Mutating an antibody Fv against a bacterial DUF5615 domain-containing protein

The target was a bacterial DUF5615 domain-containing protein, with the sequence: MNHNSIKFIVDVGVGKSIENYLRDKGYDAKAVREIDPAMSDDNIIRLAATEKRMVVTMDKDFGELVYHSCMDHYGVLLLRLEDATVPEKLEVIKFLLGNYSSKIANCFCVFQKNKFRIKQINKPGYGVKP

The starting design was an antibody Fv: VH: EVQLQQSGPELVKPGASVKISCKASGYTFTDYLINWVKQSHGKSLEWIGNIWPLISSTSYNQKFKGKATLTVDKSSTTAYMELRSLTSEDSAVYYCTRETDLGLGFDYWGQGTTLTVSS VL: DIVMTQSHKFMSTSVGDRVSITCKASQDVGDELAWYQQKPGQSPKLLIYSASNRHTGVPDRFTGSGSGTDFTFTISSVQAEDLAVYYCQQLFSDVPTFGGGTKLEIK

Folding the sequences together gives this model.
């Protein structure tokens, strides 16, 4: 597998510009907005686990819910960019994936206030001990 | 070789403004945060703020909001800090410094710019 | 703001001795702590990041340990060139803060 093999599921609040960017760069990205914009948090988490997708969100509470779920998850990319312009959001996602795509799979990642933090997940996966 | 070259010492009167430059070389300027740090004579270090050159995004210590303004010029790979309404409390050595990738520490420092505010 | 306390402002030691400098955070900062050396007339230099990792080119006599609120910086065999002020810094919060510094004097 190469860097472009990360699969994403993109929360409604992230927006079309990031969805389109991911697809234009060849990532396998599903947008919750296109499946069911009223999809429950639990169902988003289940879909991410089933299809082995990293969750992209701008909602801190949802990002933490994914991280603390009892199900296997394949990482979270939490972008605290809700007040950023579309060009700024695109520059950030381009930078993060261009520089860290090999390091973020299965990690809890937060971009906030110009800092990118990557937490390795020690949470057991489905059927995996800590 | 990573280098941060700051502008020279400044001697200014109270009420003036000053703009300190920090020329970066030896790395991709837009990939790393530039932080600014104040060191008063014989004292600890105080963080002023940072700027991400990629999008000119700034973050400030609340203590320095209204005092300091951070900017960059990507084409010259230069960061700037403007200090306004200077008083004697602003007399210090000021550093620009690069933050590591992933924000683990400040790995390269400018040589410092001494600012003296004197009536 | 998170207050970083270095309880000793001055420490005196001799070449070849082992010395330890402490740093206490006012709240849990995990391992997000750096140590800097500032020699007279010079800029600070990063020695340790993430509490215990040496920065590139830093001699192995310099070590860091601790997590949470209590951190220790150790020089296993002090050299004459280690005359400096040593600062800890937390990078956990949005406002990184430094300790007050510990000046190491070499007899």
């Amino acid at each position: 597998m190469n860097h472009n093999s990360i699969k994403f599921i993109v929360d409604v609040g992230v927006g079309k510009s990031i969805e389109n960017y991911l697809r234009d760069k060849g990532y396998d990205a599903k947008a919750v907005r296109e499946i069911d914009p009223a999809m429950s948090d639990d169902n988003i988490i289940r879909l991410a686990a089933t299809e082995k997708r990293m969750v992209v969100t701008m909602d801190k509470d949802f990002g933490e819910l994914v991280y603390h779920s009892c199900m296997d998850h394949y990482g979270v990319l939490l972008l605290r960019l809700e007040d950023a312009t579309v060009p700024e959001k695109l520059e950030v996602i381009k930078f993060l994936l261009g520089n860290y795509s090999s390091k973020i799979a299965n990690c809890f990642c937060v971009f906030q206030k110009n800092k990118f933090r990557i937490k390795q997940i020690n949470k057991p996966g489905y059927g995996v001990k800590p | 070789e990573v280098q941060l070259q700051q502008s020279g010492p400044e001697l200014v009167k109270p009420g003036a403004s000053v703009k300190i430059s920090c020329k970066a070389s030896g790395y991709t300027f837009t990939d790393y945060l530039i932080n600014w740090v104040k060191q008063s004579h014989g004292k600890s270090l105080e963080w002023i703020g940072n700027i991400w050159p990629l999008i000119s995004s700034t973050s400030y210590n609340q203590k320095f909001k209204g005092k300091a303004t951070l900017t960059v010029d990507k084409s010259s790979t230069t960061a700037y800090m403007e200090l306004r309404s200077l008083t004697s409390e602003d007399s210090a050595v000021y550093y620009c410094t690069r933050e590591t990738d992933l924000g683990l520490g400040f790995d390269y420092w400018g040589q410092g710019t001494t600012l003296t505010v004197s009536s | 703001d998170i207050v970083m306390t270095q309880s000793h402002k001055f420490m005196s030691t001799s070449v070849g001795d082992r010395v330890s400098i402490t740093c206490k955070a006012s709240q849990d900062v995990g391992d997000e702590l750096a140590w800097y050396q500032q020699k007279p007339g010079q800029s600070p230099k990063l020695l340790i990041y993430s509490a215990s990792n040496r920065h590139t080119g830093v001699p192995d006599r310099f070590t860091g340990s601790g997590s949470g609120t209590d951190f220790t910086f150790t020089i296993s065999s002090v050299q004459a060139e280690d005359l400096a002020v040593y600062y800890c810094q937390q990078l956990f919060s949005d406002v990184p803060t430094f300790g007050g510094g510990t000046k190491l004097e070499i007899k």

No binding was measured for this account; every structure and every effect is a computed prediction. Antibody residues carry the prefix H: for the heavy chain or L: for the light chain and are numbered sequentially along each chain. Residues without a prefix belong to the target.

The site had two parts. A helical face ran from E88 to K103 and included the nonpolar V92, F95 and L96 and the aromatic Y100. Beside it, two strands joined by a loop at K113 and N114 spanned F111 to I118, with positive charges on K113, K115 and R117. Each variant was built on the working design, the best found up to that point, and compared with it. The starting Fv was the first working design.

1. The mutation H:L102V, in CDR-H3, was predicted to be strongly unfavorable for binding. The leucine had packed against Y100 and I118, whereas the valine variant could not be placed on the target with confidence. Valine is one carbon shorter and branches at the β-carbon, next to the backbone, so it may have fitted this surface or the loop's shape poorly. H:L102 was kept.

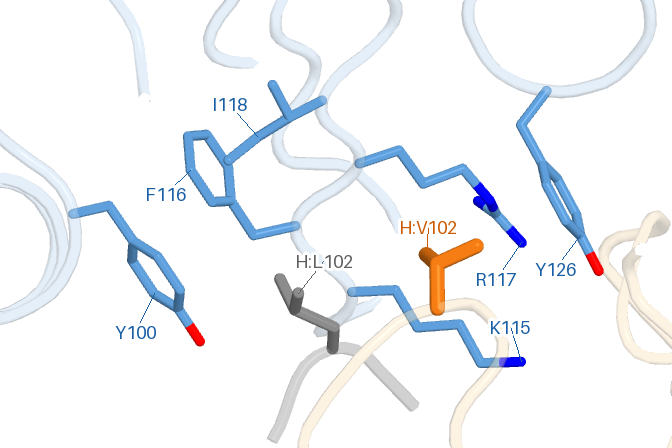
H:L102V near Y100, F116 and I118, with the old side chain in gray, the new one in orange and target residues in blue. Dashes in these pictures mark polar contacts in a single prediction; the text counts only contacts that most of the models share.

2. In the model, H:D31L appeared to compromise binding severely. This CDR-H1 aspartate had rested against F95, and without it no reliable complex emerged. Leucine might seem the more natural partner for a phenyl ring, so the contact alone did not explain the result. The position may have favored a polar group, and the aspartate stayed.

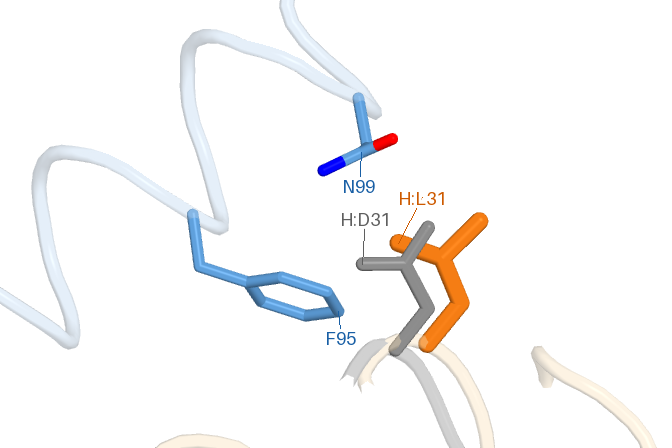
H:D31L beside F95 and N99.

3. Together, H:L33W and H:L102I were a large predicted loss for binding. H:L33, in CDR-H1, had lain against N114 and H:L102 against Y100 and I118; the variant's position on the target was uncertain. Tryptophan could have crowded the target loop, and isoleucine shares valine's β-branch, but the two effects could not be separated. Both leucines were retained.

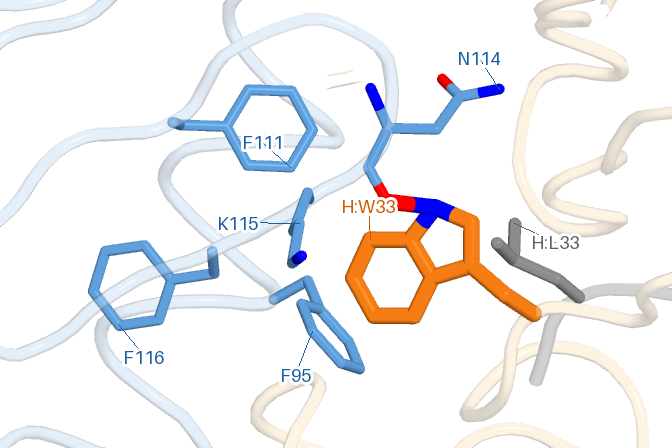
H:L33W among F95, F111, N114, K115 and F116.

4. Introduced into the working design, H:S57Y was expected to impair binding greatly. The CDR-H2 serine had hydrogen-bonded to N114 through both its backbone and its side chain. The tyrosine variant yielded no trustworthy binding geometry. A rigid ring may have been hard to accommodate while the backbone stayed close to N114, and the mutation was dropped.

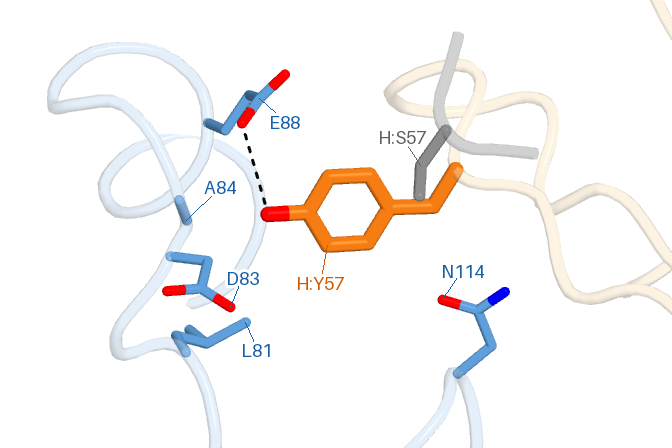
H:S57Y near D83, E88 and N114.

5. For the CDR-H2 pair H:L54I and H:S57G, the computed verdict was highly detrimental. H:L54 had packed against E91 and F95, and H:S57 had held N114, but the model could not settle on a complex for the variant. Glycine removes the hydroxyl and makes a backbone more flexible, while isoleucine reshapes a nonpolar contact. This variant alone could not show which mattered, and neither was adopted.

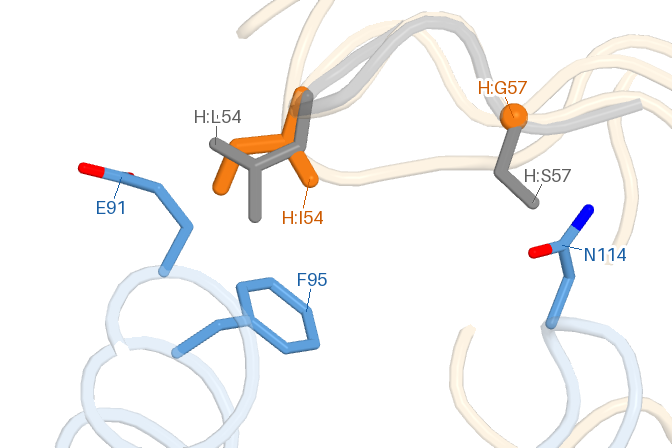
H:L54I and H:S57G laid onto the earlier design's pose, with E91, F95 and N114.

6. The variant combining H:E99S and L:L91D showed improved predicted binding. In CDR-H3, H:E99 had formed a salt bridge with K115, and the serine made no steady target contact. In CDR-L3, the new aspartate took over the pairing with K115 and kept the leucine's backbone hydrogen bond to R117. Nearby, H:D101 gained packing and a hydrogen bond with Y100, plus a backbone-to-backbone bond with F116, while H:W52 lost contact with N114 and H:L102 with I118. The benefit may have come from this resettling of CDR-H3 as much as from the relocated charge. Both mutations entered the working design.

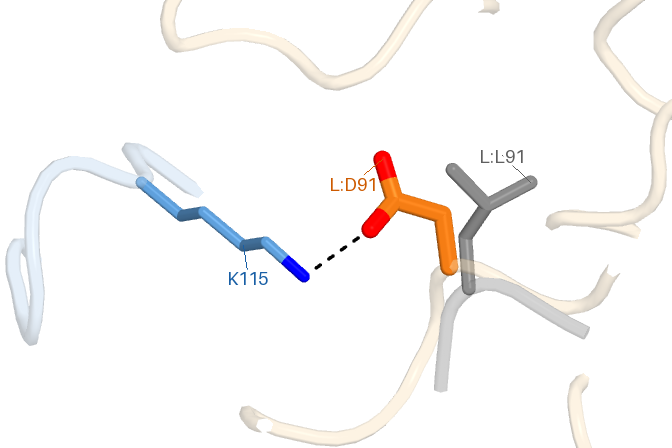
L:L91D next to K115.

7. The pairing of H:S59T with L:D94Y was favorable for modelled binding. In CDR-H2, threonine kept the serine's packing against K113 and added a hydrogen bond to that residue's backbone. In CDR-L3, tyrosine gave up the aspartate's salt bridge with K113 but lay against Q112, K113 and K115. L:E32 also gained a salt bridge with K115, as L:S93 lost a backbone hydrogen bond to it. Lysine's long hydrocarbon stem can pack against a ring, so broader coverage plausibly outweighed the lost charge pair. Both mutations were carried forward, their separate contributions unknown.

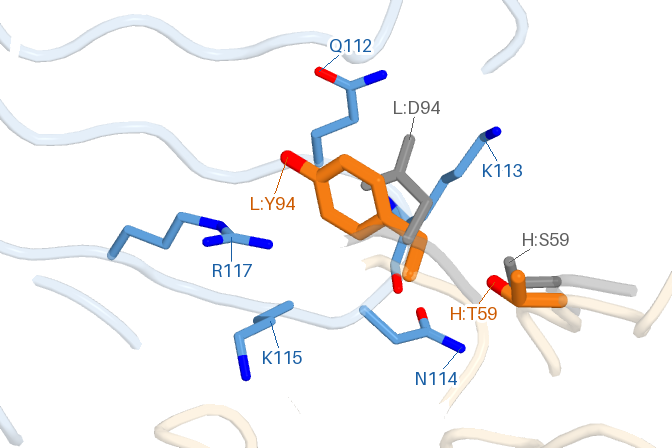
L:D94Y and H:S59T with Q112, K113, N114, K115 and R117.

8. By prediction, H:S57T with H:G103E appeared to weaken binding. Threonine preserved both hydrogen bonds to N114. In CDR-H3, the glycine had only grazed K115, whereas glutamate packed against it and formed salt bridges with K115 and R117. L:Y94 gained contact with R117, but K115 lost its salt bridge to L:E32 and its hydrogen bond to the L:D91 backbone. The added acid may have competed with existing partners for the lysine, although a cost from threonine could not be excluded. The working design was unchanged.

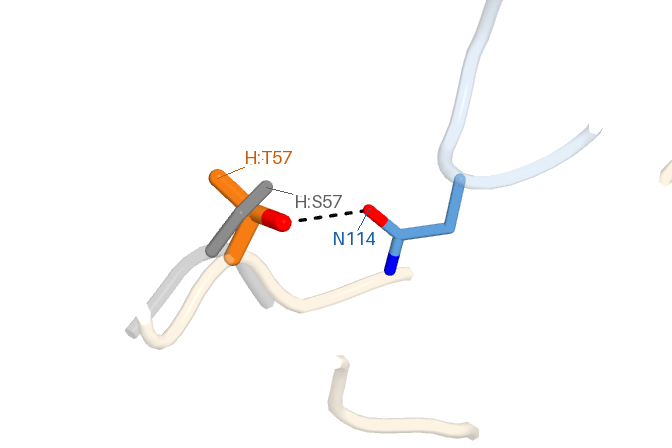
H:S57T beside N114.

9. H:D101L was a large computed gain for binding. The CDR-H3 aspartate had packed against Y100 and hydrogen-bonded to it. Leucine instead packed against F95, F111, N114 and F116, while preserving the backbone-to-backbone bond with F116; L:Y94 also picked up contact with R117. The likely explanation was that three phenylalanines formed a hydrophobic pocket, which leucine could fill without the cost of stripping water from a charge. This variant became the working design.

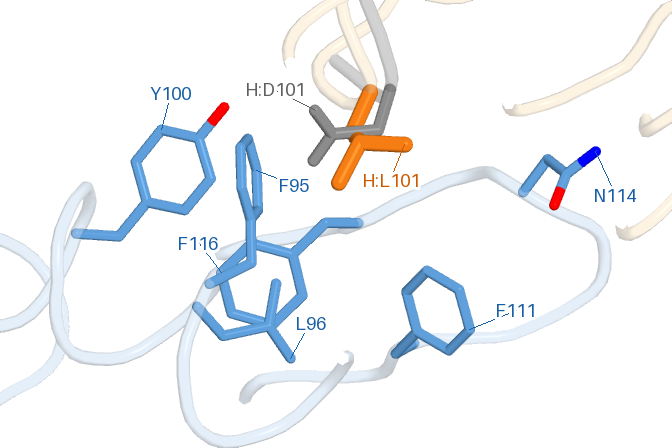
H:D101L among F95, L96, Y100, F111, N114 and F116.

10. Placed in the working design, H:S57R did not appreciably alter predicted binding. Arginine kept the backbone hydrogen bond to N114, lost the side-chain one and reached D83 to form a salt bridge. H:L101 meanwhile lost its packing against F116. Gains and losses may have balanced. A long, flexible side chain was thus tolerated here, which suggested that size alone had not been tyrosine's problem. The serine remained.

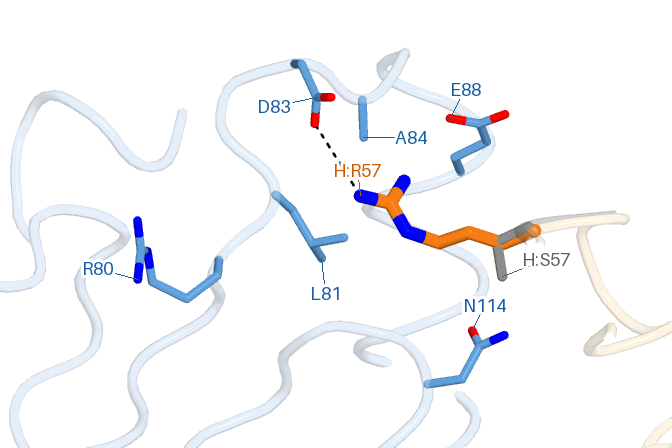
H:S57R near R80, D83, E88 and N114.

11. For H:L54R with H:L102Q, the modelled verdict was inconsequential. Arginine retained the packing against E91 and F95 and added a salt bridge with E91. Glutamine touched only Y100, where leucine had by now covered Y100, F116 and I118. One change may have offset the other. Glutamine, like leucine, is unbranched at the β-carbon, which fitted a shape preference at H:102, though the improved interface might also have been more forgiving. Neither mutation was kept.

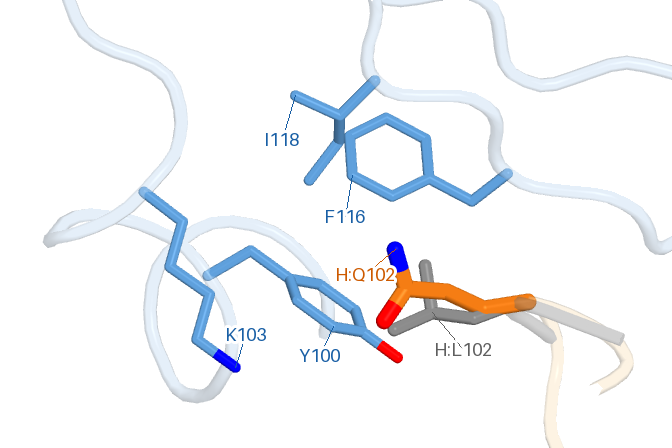
H:L102Q with Y100, K103, F116 and I118.

12. The variant carrying H:L54I and L:D91T showed essentially unchanged predicted binding. Isoleucine stayed against F95 but lost E91. Threonine gave up the aspartate's salt bridge with K115 while retaining the backbone hydrogen bond to it. That salt bridge therefore seemed dispensable at this stage, perhaps because L:E32 also paired with K115. The working design stood.

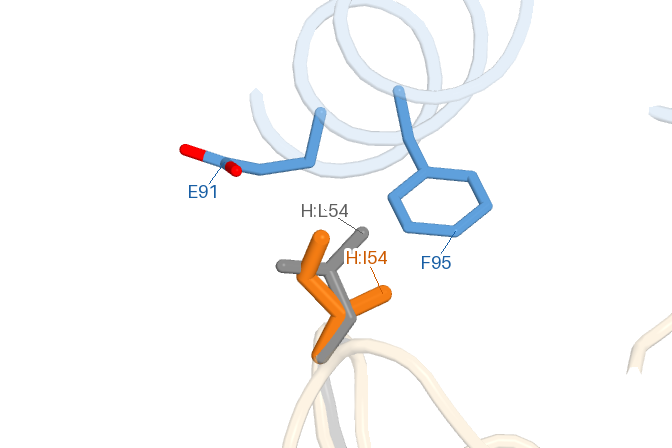
H:L54I beside E91 and F95.

13. H:I51F was neutral for computed binding. This CDR-H2 residue only brushed N114, whether isoleucine or phenylalanine, and H:T59 lost its packing against K113 in the variant. The larger ring apparently found no new target surface to cover, and it was not adopted.

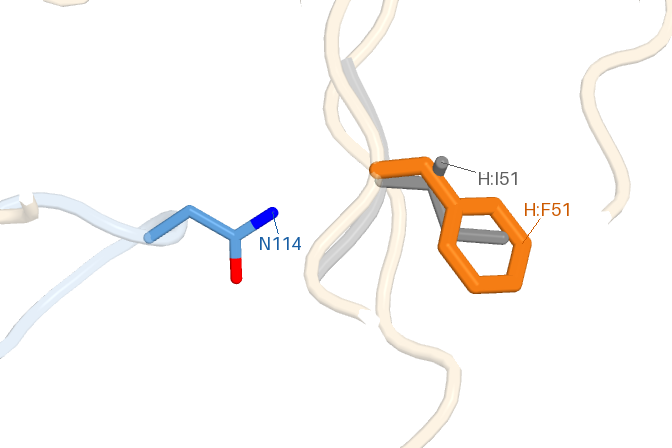
H:I51F near N114.

14. On its own, H:L54I appeared neutral in the prediction. Contact with F95 again persisted while that with E91 disappeared, suggesting that the latter contributed little. The result also pointed to H:S57G as the likelier cause of the loss in variant 5, although the surrounding design had since changed. The leucine was retained.

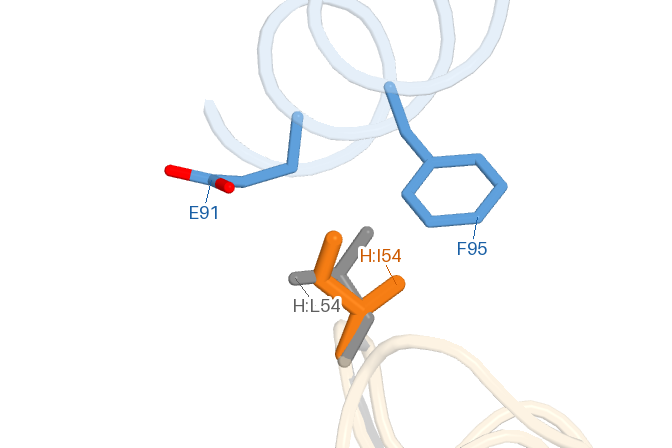
H:L54I with E91 and F95.

15. H:T59D was predicted to be binding-neutral. Aspartate still packed against K113, but lost the hydrogen bond to its backbone and formed no salt bridge in exchange. L:Y94 also lost a hydrogen bond to Q112. Neither bond seemed essential, which hinted that tyrosine's packing had mattered more in variant 7, without establishing it. The threonine stayed.

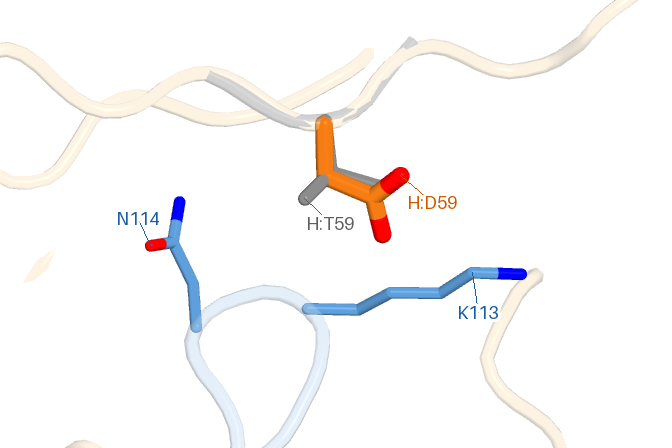
H:T59D next to K113 and N114.

16. Swapped into the working design, H:D31H left expected binding about the same. Histidine lay against F95 as aspartate had, so a negative charge was apparently unnecessary. The contrast with leucine was consistent with a preference for polar residues, although leucine had been tried only in the starting design. The mutation was not taken up.

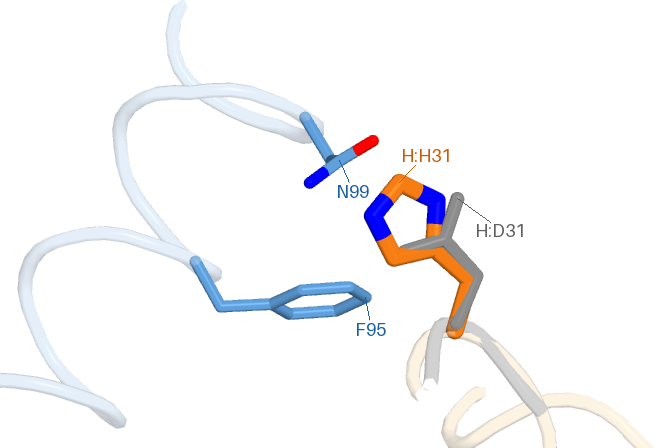
H:D31H beside F95 and N99.

The best design overall was variant 9, carrying H:S59T, H:E99S, H:D101L, L:L91D and L:D94Y. It was predicted to bind far better than the starting Fv, and its interface was modelled with confidence. Its sequence was: VH: EVQLQQSGPELVKPGASVKISCKASGYTFTDYLINWVKQSHGKSLEWIGNIWPLISSTTYNQKFKGKATLTVDKSSTTAYMELRSLTSEDSAVYYCTRSTLLGLGFDYWGQGTTLTVSS VL: DIVMTQSHKFMSTSVGDRVSITCKASQDVGDELAWYQQKPGQSPKLLIYSASNRHTGVPDRFTGSGSGTDFTFTISSVQAEDLAVYYCQQDFSYVPTFGGGTKLEIK

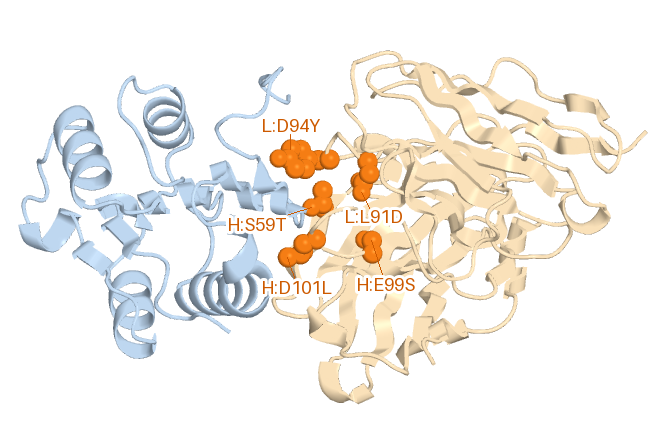
The whole final complex, with the target in pale blue, the binder in pale orange and side chains that differ from the start as orange spheres.

For this target, the predictions favored a hydrophobic core: leucine at H:101 among F95, F111 and F116, the clearest single gain, flanked by H:L102 against Y100, F116 and I118. H:W52 and H:I55 covered the adjoining helix but were never varied. Along the target's loop and strands, the preferred design used backbone hydrogen bonds from H:57 to N114, H:101 to F116, L:91 to K115 and L:92 to R117. It also placed an aromatic ring at L:94, across Q112, K113, K115 and R117, and acidic side chains near K115, though the one at L:91 seemed replaceable. Serine or arginine suited H:57, polar residues suited H:31, and H:51, H:54 and H:59 showed some latitude.

The predictions argued against valine at H:102, leucine at H:31, tyrosine at H:57 and leaving aspartate at H:101. Isoleucine at H:102, tryptophan at H:33, glycine at H:57 and an extra acid at H:103 were also suspect, though each was tested only alongside another mutation. Overall, the predictions rewarded filling the hydrophobic pocket more than adding salt bridges.